# Side-chain recognition of a cold shock protein by a nanobody

The target was a cold shock protein: MATGTVDFFNDTGGYGFIDTEDSDEDVFFHMEDIDGPDLEEGQEVEFEIEQADKGPRAKNLTRL

The starting nanobody was: QVQLVETGGGLVQPGGSLRLSCTASGFTISKSTMNWVRQAPGKGLEWLSGITGREGKIYYADSVKGRFTISRDNAKNTLYLQMNSLQPDDTAVYFCAKGPIFLGEYLSLEEALYYWGQGTQVTVSS

Folding the sequences together gives this model.
């Protein structure tokens, strides 16, 4: 369970990045990974980090 | 508001050196993964080097390893690229950019690096 802030969100492309102390690099998310209300840049979130071969990815993003 | 401003480009003779600077505002570079990318005339984007935010791990493309050195000055919120042994093939517009180094398959380089400066021209010519 990790927390962070949505640093970038491309609504048209359906993806974004989370700035978090729980990862050395920004954590990628896709719009489908959002659980509940939609997100916007600056939003604080809670999520799970999935370590994949291509870097960290967020799952089950919820607003805090 | 996020802004990246590159400086230090110019004309240099083969074998010469330049140091590029990238001053950031709107975020703290010491906590961000930062990258240098270049685009030669008529070519695509080429990733050159990156430094991760918290652990400060440094990576280089093979084409520049041993000649270029990435560094940062956290007090000035500034990223640097020291370029030595420059050759005509190094002629390009050089960009600094924020984004993760290892997300190529999810996104293109241009999509993964989500904040970009306007670039600075480096020309290596006799």
């Amino acid at each position: 369970m990790a927390t962070g802030t949505v640093d970038f969100f491309n609504d048209t492309g359906g993806y974004g990045f989370i700035d978090t102390e729980d990862s050395d690099e920004d954590v990628f998310f896709h719009m489908e990974d959002i659980d509940g209300p939609d997100l916007e840049e600056g939003q604080e979130v809670e999520f799970e980090i999935e370590q994949a071969d291509k870097g960290p990815r967020a799952k089950n993003l919820t607003r805090l | 508001q996020v802004q990246l401003v590159e400086t230090g480009g110019g004309l240099v003779q083969p074998g010469g050196s330049l140091r590029l600077s990238c001053t950031a505002s709107g975020f703290t570079i010491s906590k961000s993964t930062m990258n240098w990318v270049r685009q030669a005339p008529g070519k695509g984007l080429e990733w050159l080097s990156g430094i991760t935010g918290r652990e400060g791990k440094i990576y280089y493309a093979d084409s520049v390893k041993g000649r270029f050195t990435i560094s940062r000055d956290n007090a000035k919120n500034t990223l640097y690229l020291q370029m030595n042994s420059l050759q005509p093939d190094d002629t390009a517009v050089y960009f600094c950019a924020k984004g993760p180094i290892f997300l190529g398959e999810y996104l293109s380089l241009e999509e993964a690096l989500y904040y970009w400066g306007q670039g600075t021209q480096v020309t290596v010519s006799s």

All structures and verdicts on binding here come from computed interfaces, and none was tested by experiment.

1. The first variant carried E110R in the nanobody's CDR3 (both chains are numbered sequentially), where the glutamate had no lasting contact with the target. Predicted binding was about the same as for the parent, meaning the best design so far, and the edit was dropped. The arginine found no steady partner either, which probably explains why reversing the charge mattered so little.

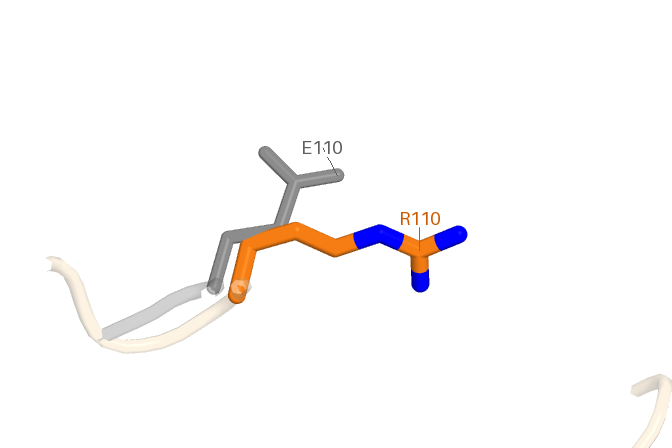
E110R, with the old side chain gray and the new one orange; target residues, blue in other close-ups, are too distant to be drawn. These views use one predicted model apiece and draw its polar contacts as dashes; the discussion ignores those that don't recur across predictions.

2. Y114N removed a CDR3 tyrosine that lay against target F8, F17 and D26 and hydrogen-bonded to target D7 and D26. The edit was predicted to weaken binding and was not kept. The complex could no longer be modelled with confidence, plausibly because a small amide cannot cover two phenylalanines as a ring does.

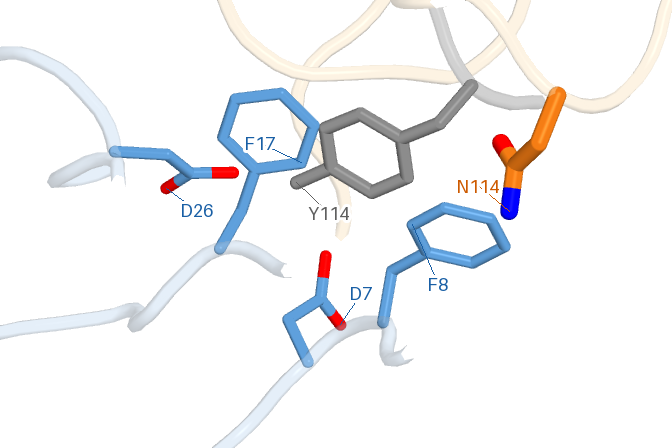
Y114N beside target D7, F8, F17 and D26.

3. Y106N/Y114F changed the same tyrosine along with another in CDR3, Y106, which rested on target F28 and K54. The pair was expected to help, and this variant became the parent. N106 made no steady contact, while F114 gave up the hydroxyl's hydrogen bonds but packed against target D7, F8 and F17. Binder E111 also gained packing and a backbone hydrogen bond with target Y15. The ring at 114 seemed to matter more than its hydroxyl, though neither edit could be credited alone.

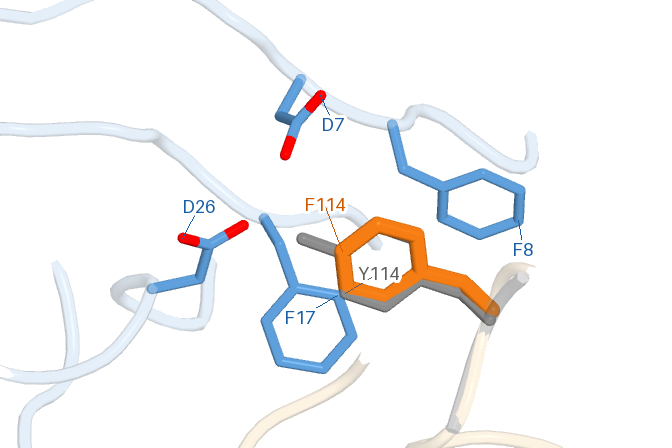
Y114F with target D7, F8, F17 and D26.

4. N106D/L107K put charges at adjacent CDR3 positions, where N106 had no regular partner and L107 leaned on target F28. Predicted binding weakened sharply, and the parent was retained. No reliable binding mode emerged. Placing a charged lysine against a nonpolar ring was a likely cost, but the aspartate may have contributed.

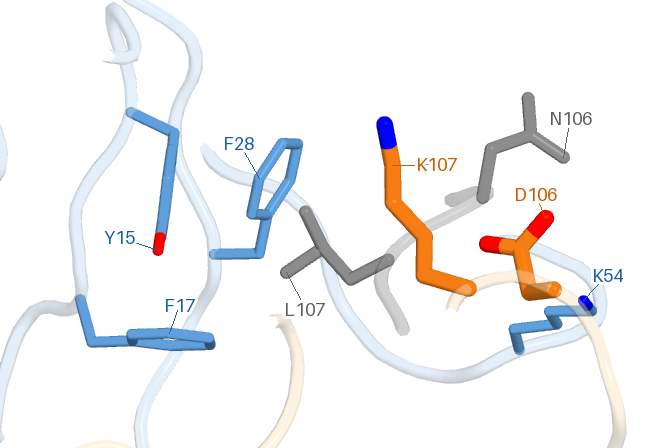
N106D/L107K laid onto the parent's pose, with target Y15, F17, F28 and K54.

5. P100A/F114Y replaced a CDR3 proline touching target F17 and E25, and restored the hydroxyl to the ring facing target D7, F8 and F17. This combination was predicted to be harmful and was discarded. The nanobody's placement became uncertain. Alanine may have loosened a loop that proline held in shape, or the hydroxyl may have suited the site poorly.

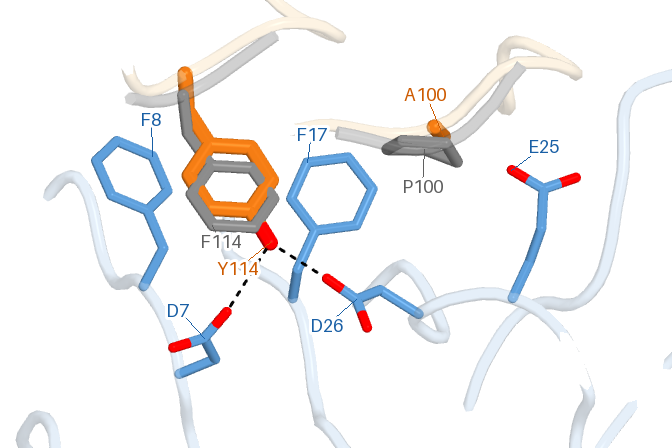
P100A/F114Y among target D7, F8, F17, E25 and D26.

6. R54K altered a CDR2 arginine that formed a salt bridge with target D19, hydrogen-bonded to the backbone of target T20, lay against target E21 and bonded through its own backbone to target D24. The swap was predicted to be harmless but offered no gain, so arginine stayed. Lysine preserved these contacts except the bond to T20 and added packing on D24, while binder E111 lost its packing on target Y15. Either long, positive side chain apparently served this acidic stretch.

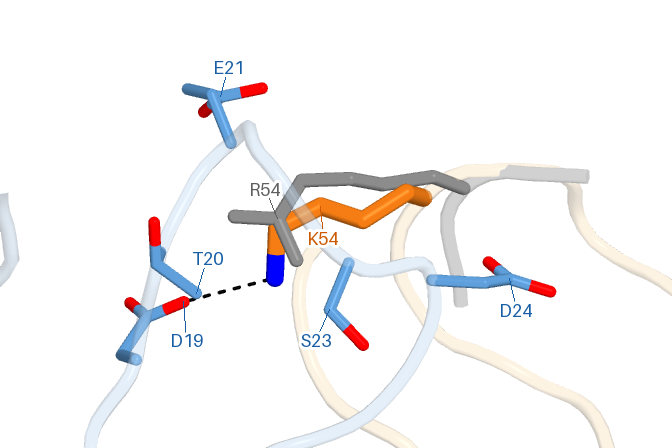
R54K with target D19, T20, E21, S23 and D24.

7. T52R lengthened a CDR2 threonine that hydrogen-bonded to target D24 and nestled against D24 and E25. It was expected to hurt badly and was rejected. The model gave no dependable arrangement of the chains. Although acidic neighbours should attract arginine, this spot probably had room only for a short side chain.

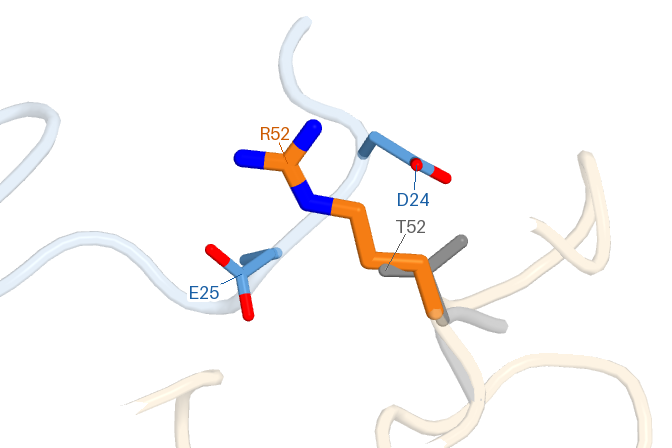
T52R superimposed on the parent's pose, near target D24 and E25.

8. I101R changed a CDR3 residue that engaged target E25 through a backbone hydrogen bond. Little change in binding was predicted, and isoleucine remained. Arginine kept that bond and added a salt bridge to E25, but binder Y115 lost its hydrogen bond to the backbone of target D7. The gain and loss may have cancelled, or the new ion pair may have been worth little in competition with water.

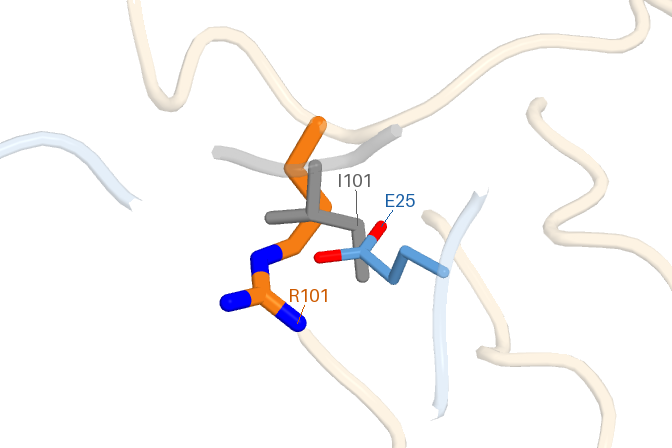
I101R next to target E25.

9. G53N/F114R replaced a CDR2 glycine that grazed target D24 and the CDR3 ring seated on target D7, F8 and F17. Together the edits were predicted to weaken binding greatly, and neither was adopted. The new contacts could not be assigned reliably. Loss of aromatic packing would agree with the result for Y114N, although crowding at position 53 was also possible.

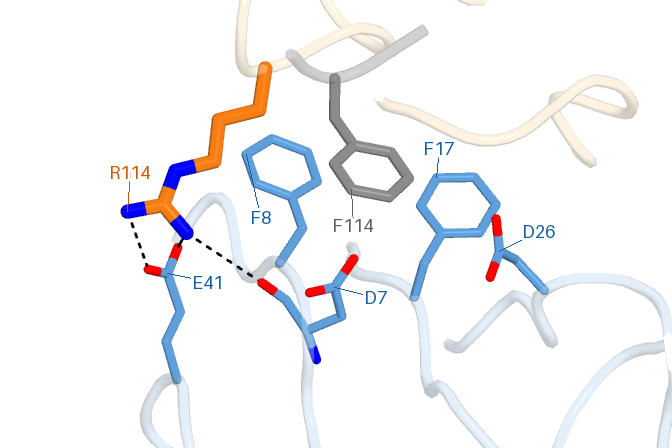
F114R with target D7, F8, F17, D26 and E41.

10. K98Y exchanged the lysine at the start of CDR3, which formed a salt bridge with target D7. The prediction was for much weaker binding, so lysine was kept. The variant had no well-defined position on the target, suggesting that the charge pair, which a neutral tyrosine cannot supply, helped anchor the loop.

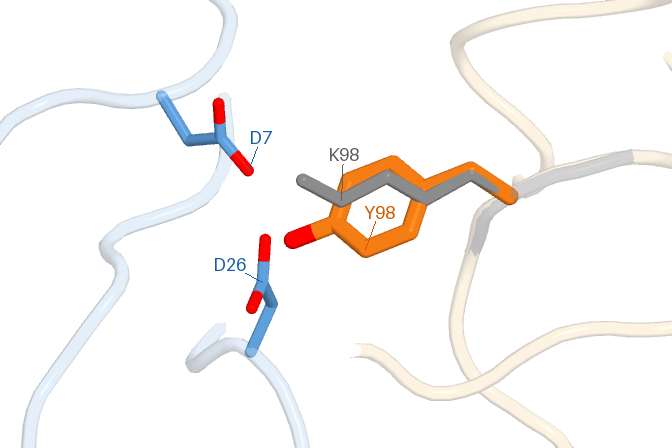
K98Y laid onto the parent's pose, with target D7 and D26.

11. R54S/K98Y removed both the arginine paired with target D19 and the lysine paired with target D7. The variant was expected to hurt binding severely and was set aside. It yielded no trustworthy complex. Because K98Y alone had already been very damaging in the predictions, this said little about serine at 54.

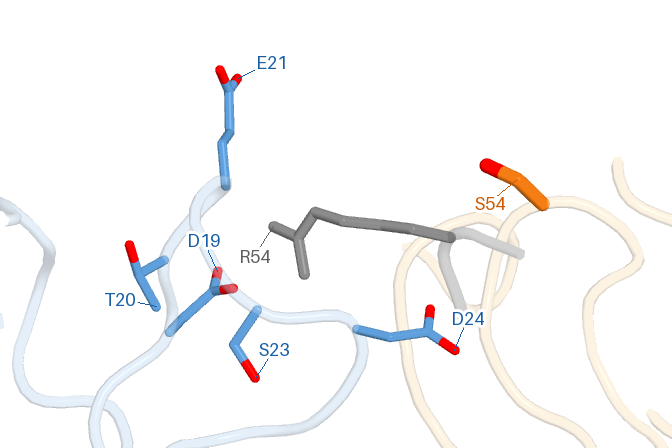
R54S overlaid on the parent's pose, with target D19, T20, E21, S23 and D24.

12. L107Y put an aromatic ring in place of the CDR3 leucine resting on target F28. It was predicted to be very harmful, and the parent stood. No convincing fit was found. An aromatic target surface does not always welcome another ring, and the larger, flatter, more polar tyrosine probably could not settle where leucine did.

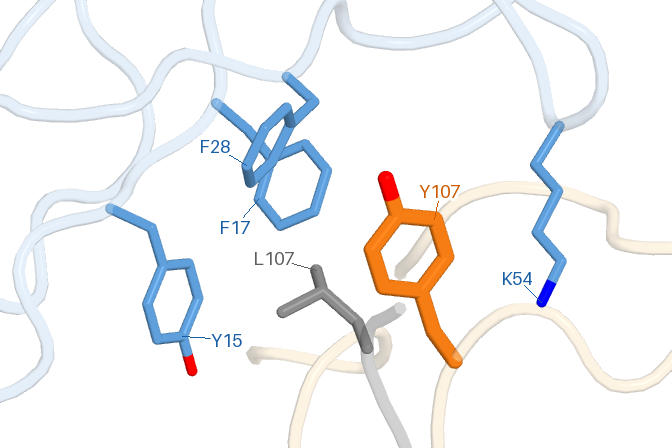
L107Y placed in the parent's pose, among target Y15, F17, F28 and K54.

13. Y115H shrank a CDR3 tyrosine that lay on target F8 and hydrogen-bonded to the backbone of target D7. Binding was predicted to weaken, and the edit was dropped. Histidine only brushed D7, and binder E111 no longer packed against target Y15. The smaller, more polar ring seemed unable to maintain the contact with F8.

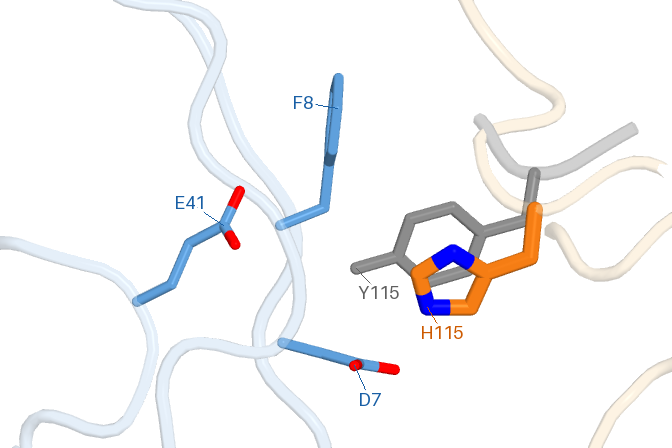
Y115H beside target D7, F8 and E41.

14. T33V/L107Q changed a CDR1 threonine in slight contact with target D24 and E25, together with the leucine on target F28. A large loss of binding was predicted, so neither edit was carried forward. The bound geometry was left unresolved. A polar amide may have been a poor substitute for leucine, in line with the other variants at 107, but the valine's share was unknown.

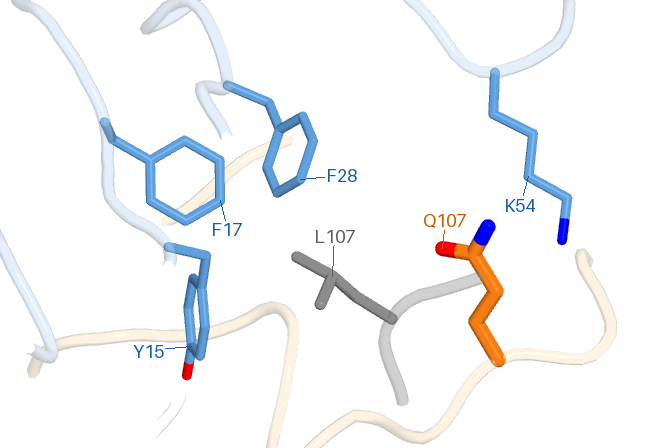
L107Q laid onto the parent's pose, with target Y15, F17, F28 and K54.

15. A112R enlarged a CDR3 alanine that only just reached target F17. The edit was predicted to strengthen binding and entered the parent. Arginine itself still only skimmed F17. Elsewhere, binder R54 gained a hydrogen bond between its backbone and that of target D24, binder L103 packed against target F28, and binder Y115 bonded to target E41, while binder E111 lost its backbone bond to target Y15. The benefit may have been indirect, since the arginine's own contacts did not explain it.

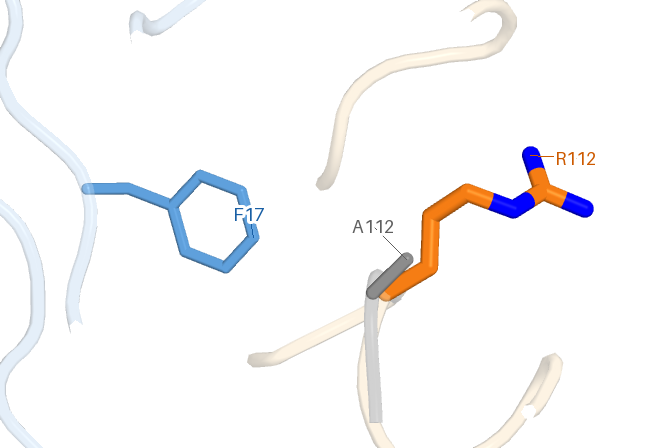
A112R near target F17.

16. R54I/L107Y replaced the CDR2 arginine that engaged target D19, T20, E21 and D24, and the CDR3 leucine that now touched target Y15 as well as F28. The pair was expected to hurt considerably and was rejected. The nanobody could not be placed with any certainty. Isoleucine cannot form a salt bridge, but L107Y might have accounted for the result by itself, given its effect on the previous parent.

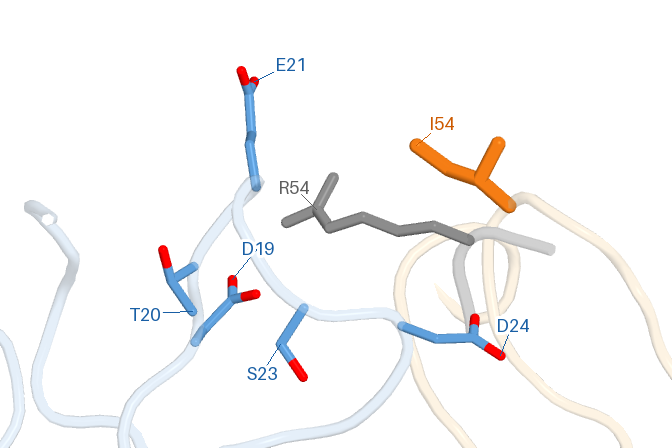
R54I superimposed on the parent's pose, with target D19, T20, E21, S23 and D24.

17. L103I moved the branch point of a CDR3 side chain lying against target F17 and F28. This was expected to help, and the variant became the parent. I103 packed only on F28, but its backbone now hydrogen-bonded to the backbones of target K54 and G55, and binder G104 paired likewise with target P56. Binder T52 gained packing on target D24, while binder Y115 lost its bond to target E41. Branching closer to the main chain may have favoured an extended loop shape suited to backbone pairing.

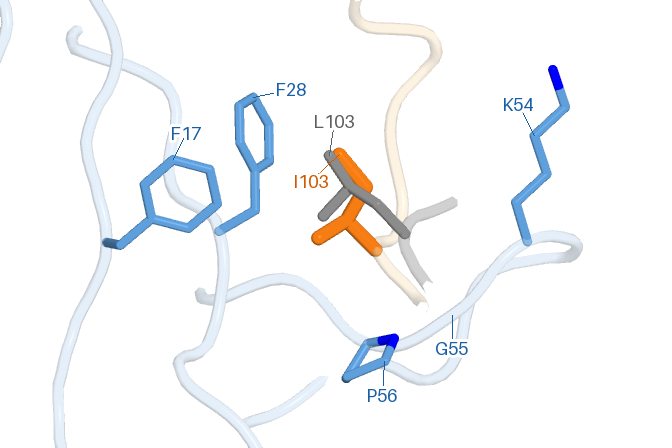
L103I with target F17, F28, K54, G55 and P56.

18. I101V/R112S shortened two CDR3 residues, the first bonded through its backbone to target E25 and the second in glancing contact with target F17. The variant was predicted to weaken binding markedly and was discarded. Both positions kept their contacts, and binder F114 gained packing on target D26. However, binder T33 and F102 lost hydrogen bonds to target E25, and binder R54 lost its backbone pairing with target D24. One or both of the old side chains probably supported the interface indirectly.

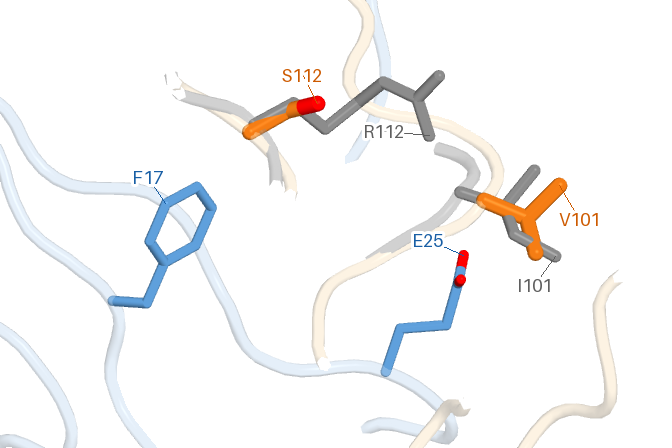
I101V/R112S with target F17 and E25.

19. K98H substituted histidine for the CDR3 lysine paired with target D7. It was predicted to be strongly harmful and was not kept. As with tyrosine, no reliable complex was obtained. Histidine is shorter than lysine and mostly uncharged at neutral pH, so loss of the salt bridge was again the likely cause.

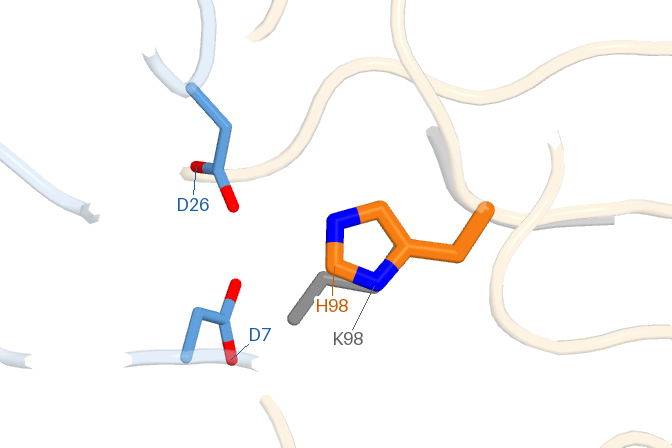
K98H overlaid on the parent's pose, with target D7 and D26.

The best design overall was variant 17, carrying L103I/Y106N/A112R/Y114F: QVQLVETGGGLVQPGGSLRLSCTASGFTISKSTMNWVRQAPGKGLEWLSGITGREGKIYYADSVKGRFTISRDNAKNTLYLQMNSLQPDDTAVYFCAKGPIFIGENLSLEERLFYWGQGTQVTVSS

It was predicted to bind far better than the starting nanobody, although its interface was modelled with only moderate confidence.

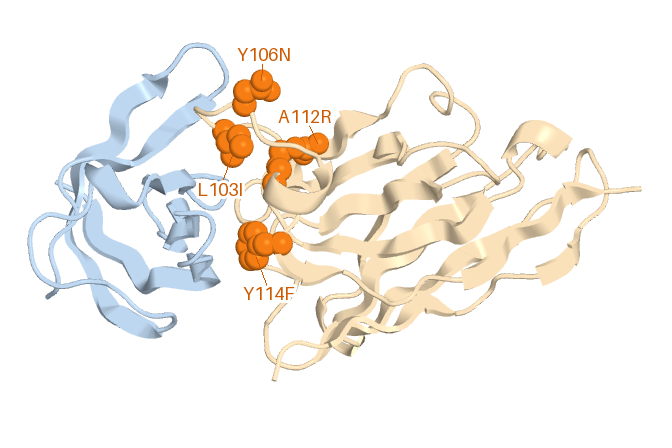
The final complex, with the target pale blue, the binder pale orange and the side chains that differ from the start as orange spheres.

On the target's aromatic surface of F8, Y15, F17 and F28, the predictions favoured closely fitting, largely nonpolar binder residues: isoleucine at 103, leucine at 107, phenylalanine at 114 and tyrosine at 115. Isoleucine also brought backbone pairing with target K54 to P56. Binder P100 and N106 belonged to the preferred design, but neither was tested alone.

For the target's acidic residues, the predictions favoured lysine at binder position 98 opposite D7, arginine or lysine at 54 opposite D19, and a small threonine at 52 against D24 and E25. Arginine at binder position 112 was expected to help despite little direct contact, yet extra positive charge was no general remedy, bringing no predicted gain at 101 or 110. The changes to avoid in the binder were loss of the charge at 98, a bulky arginine at 52, polar or larger replacements at 107, loss of the ring at 114, histidine at 115, and shortening 101 and 112 together.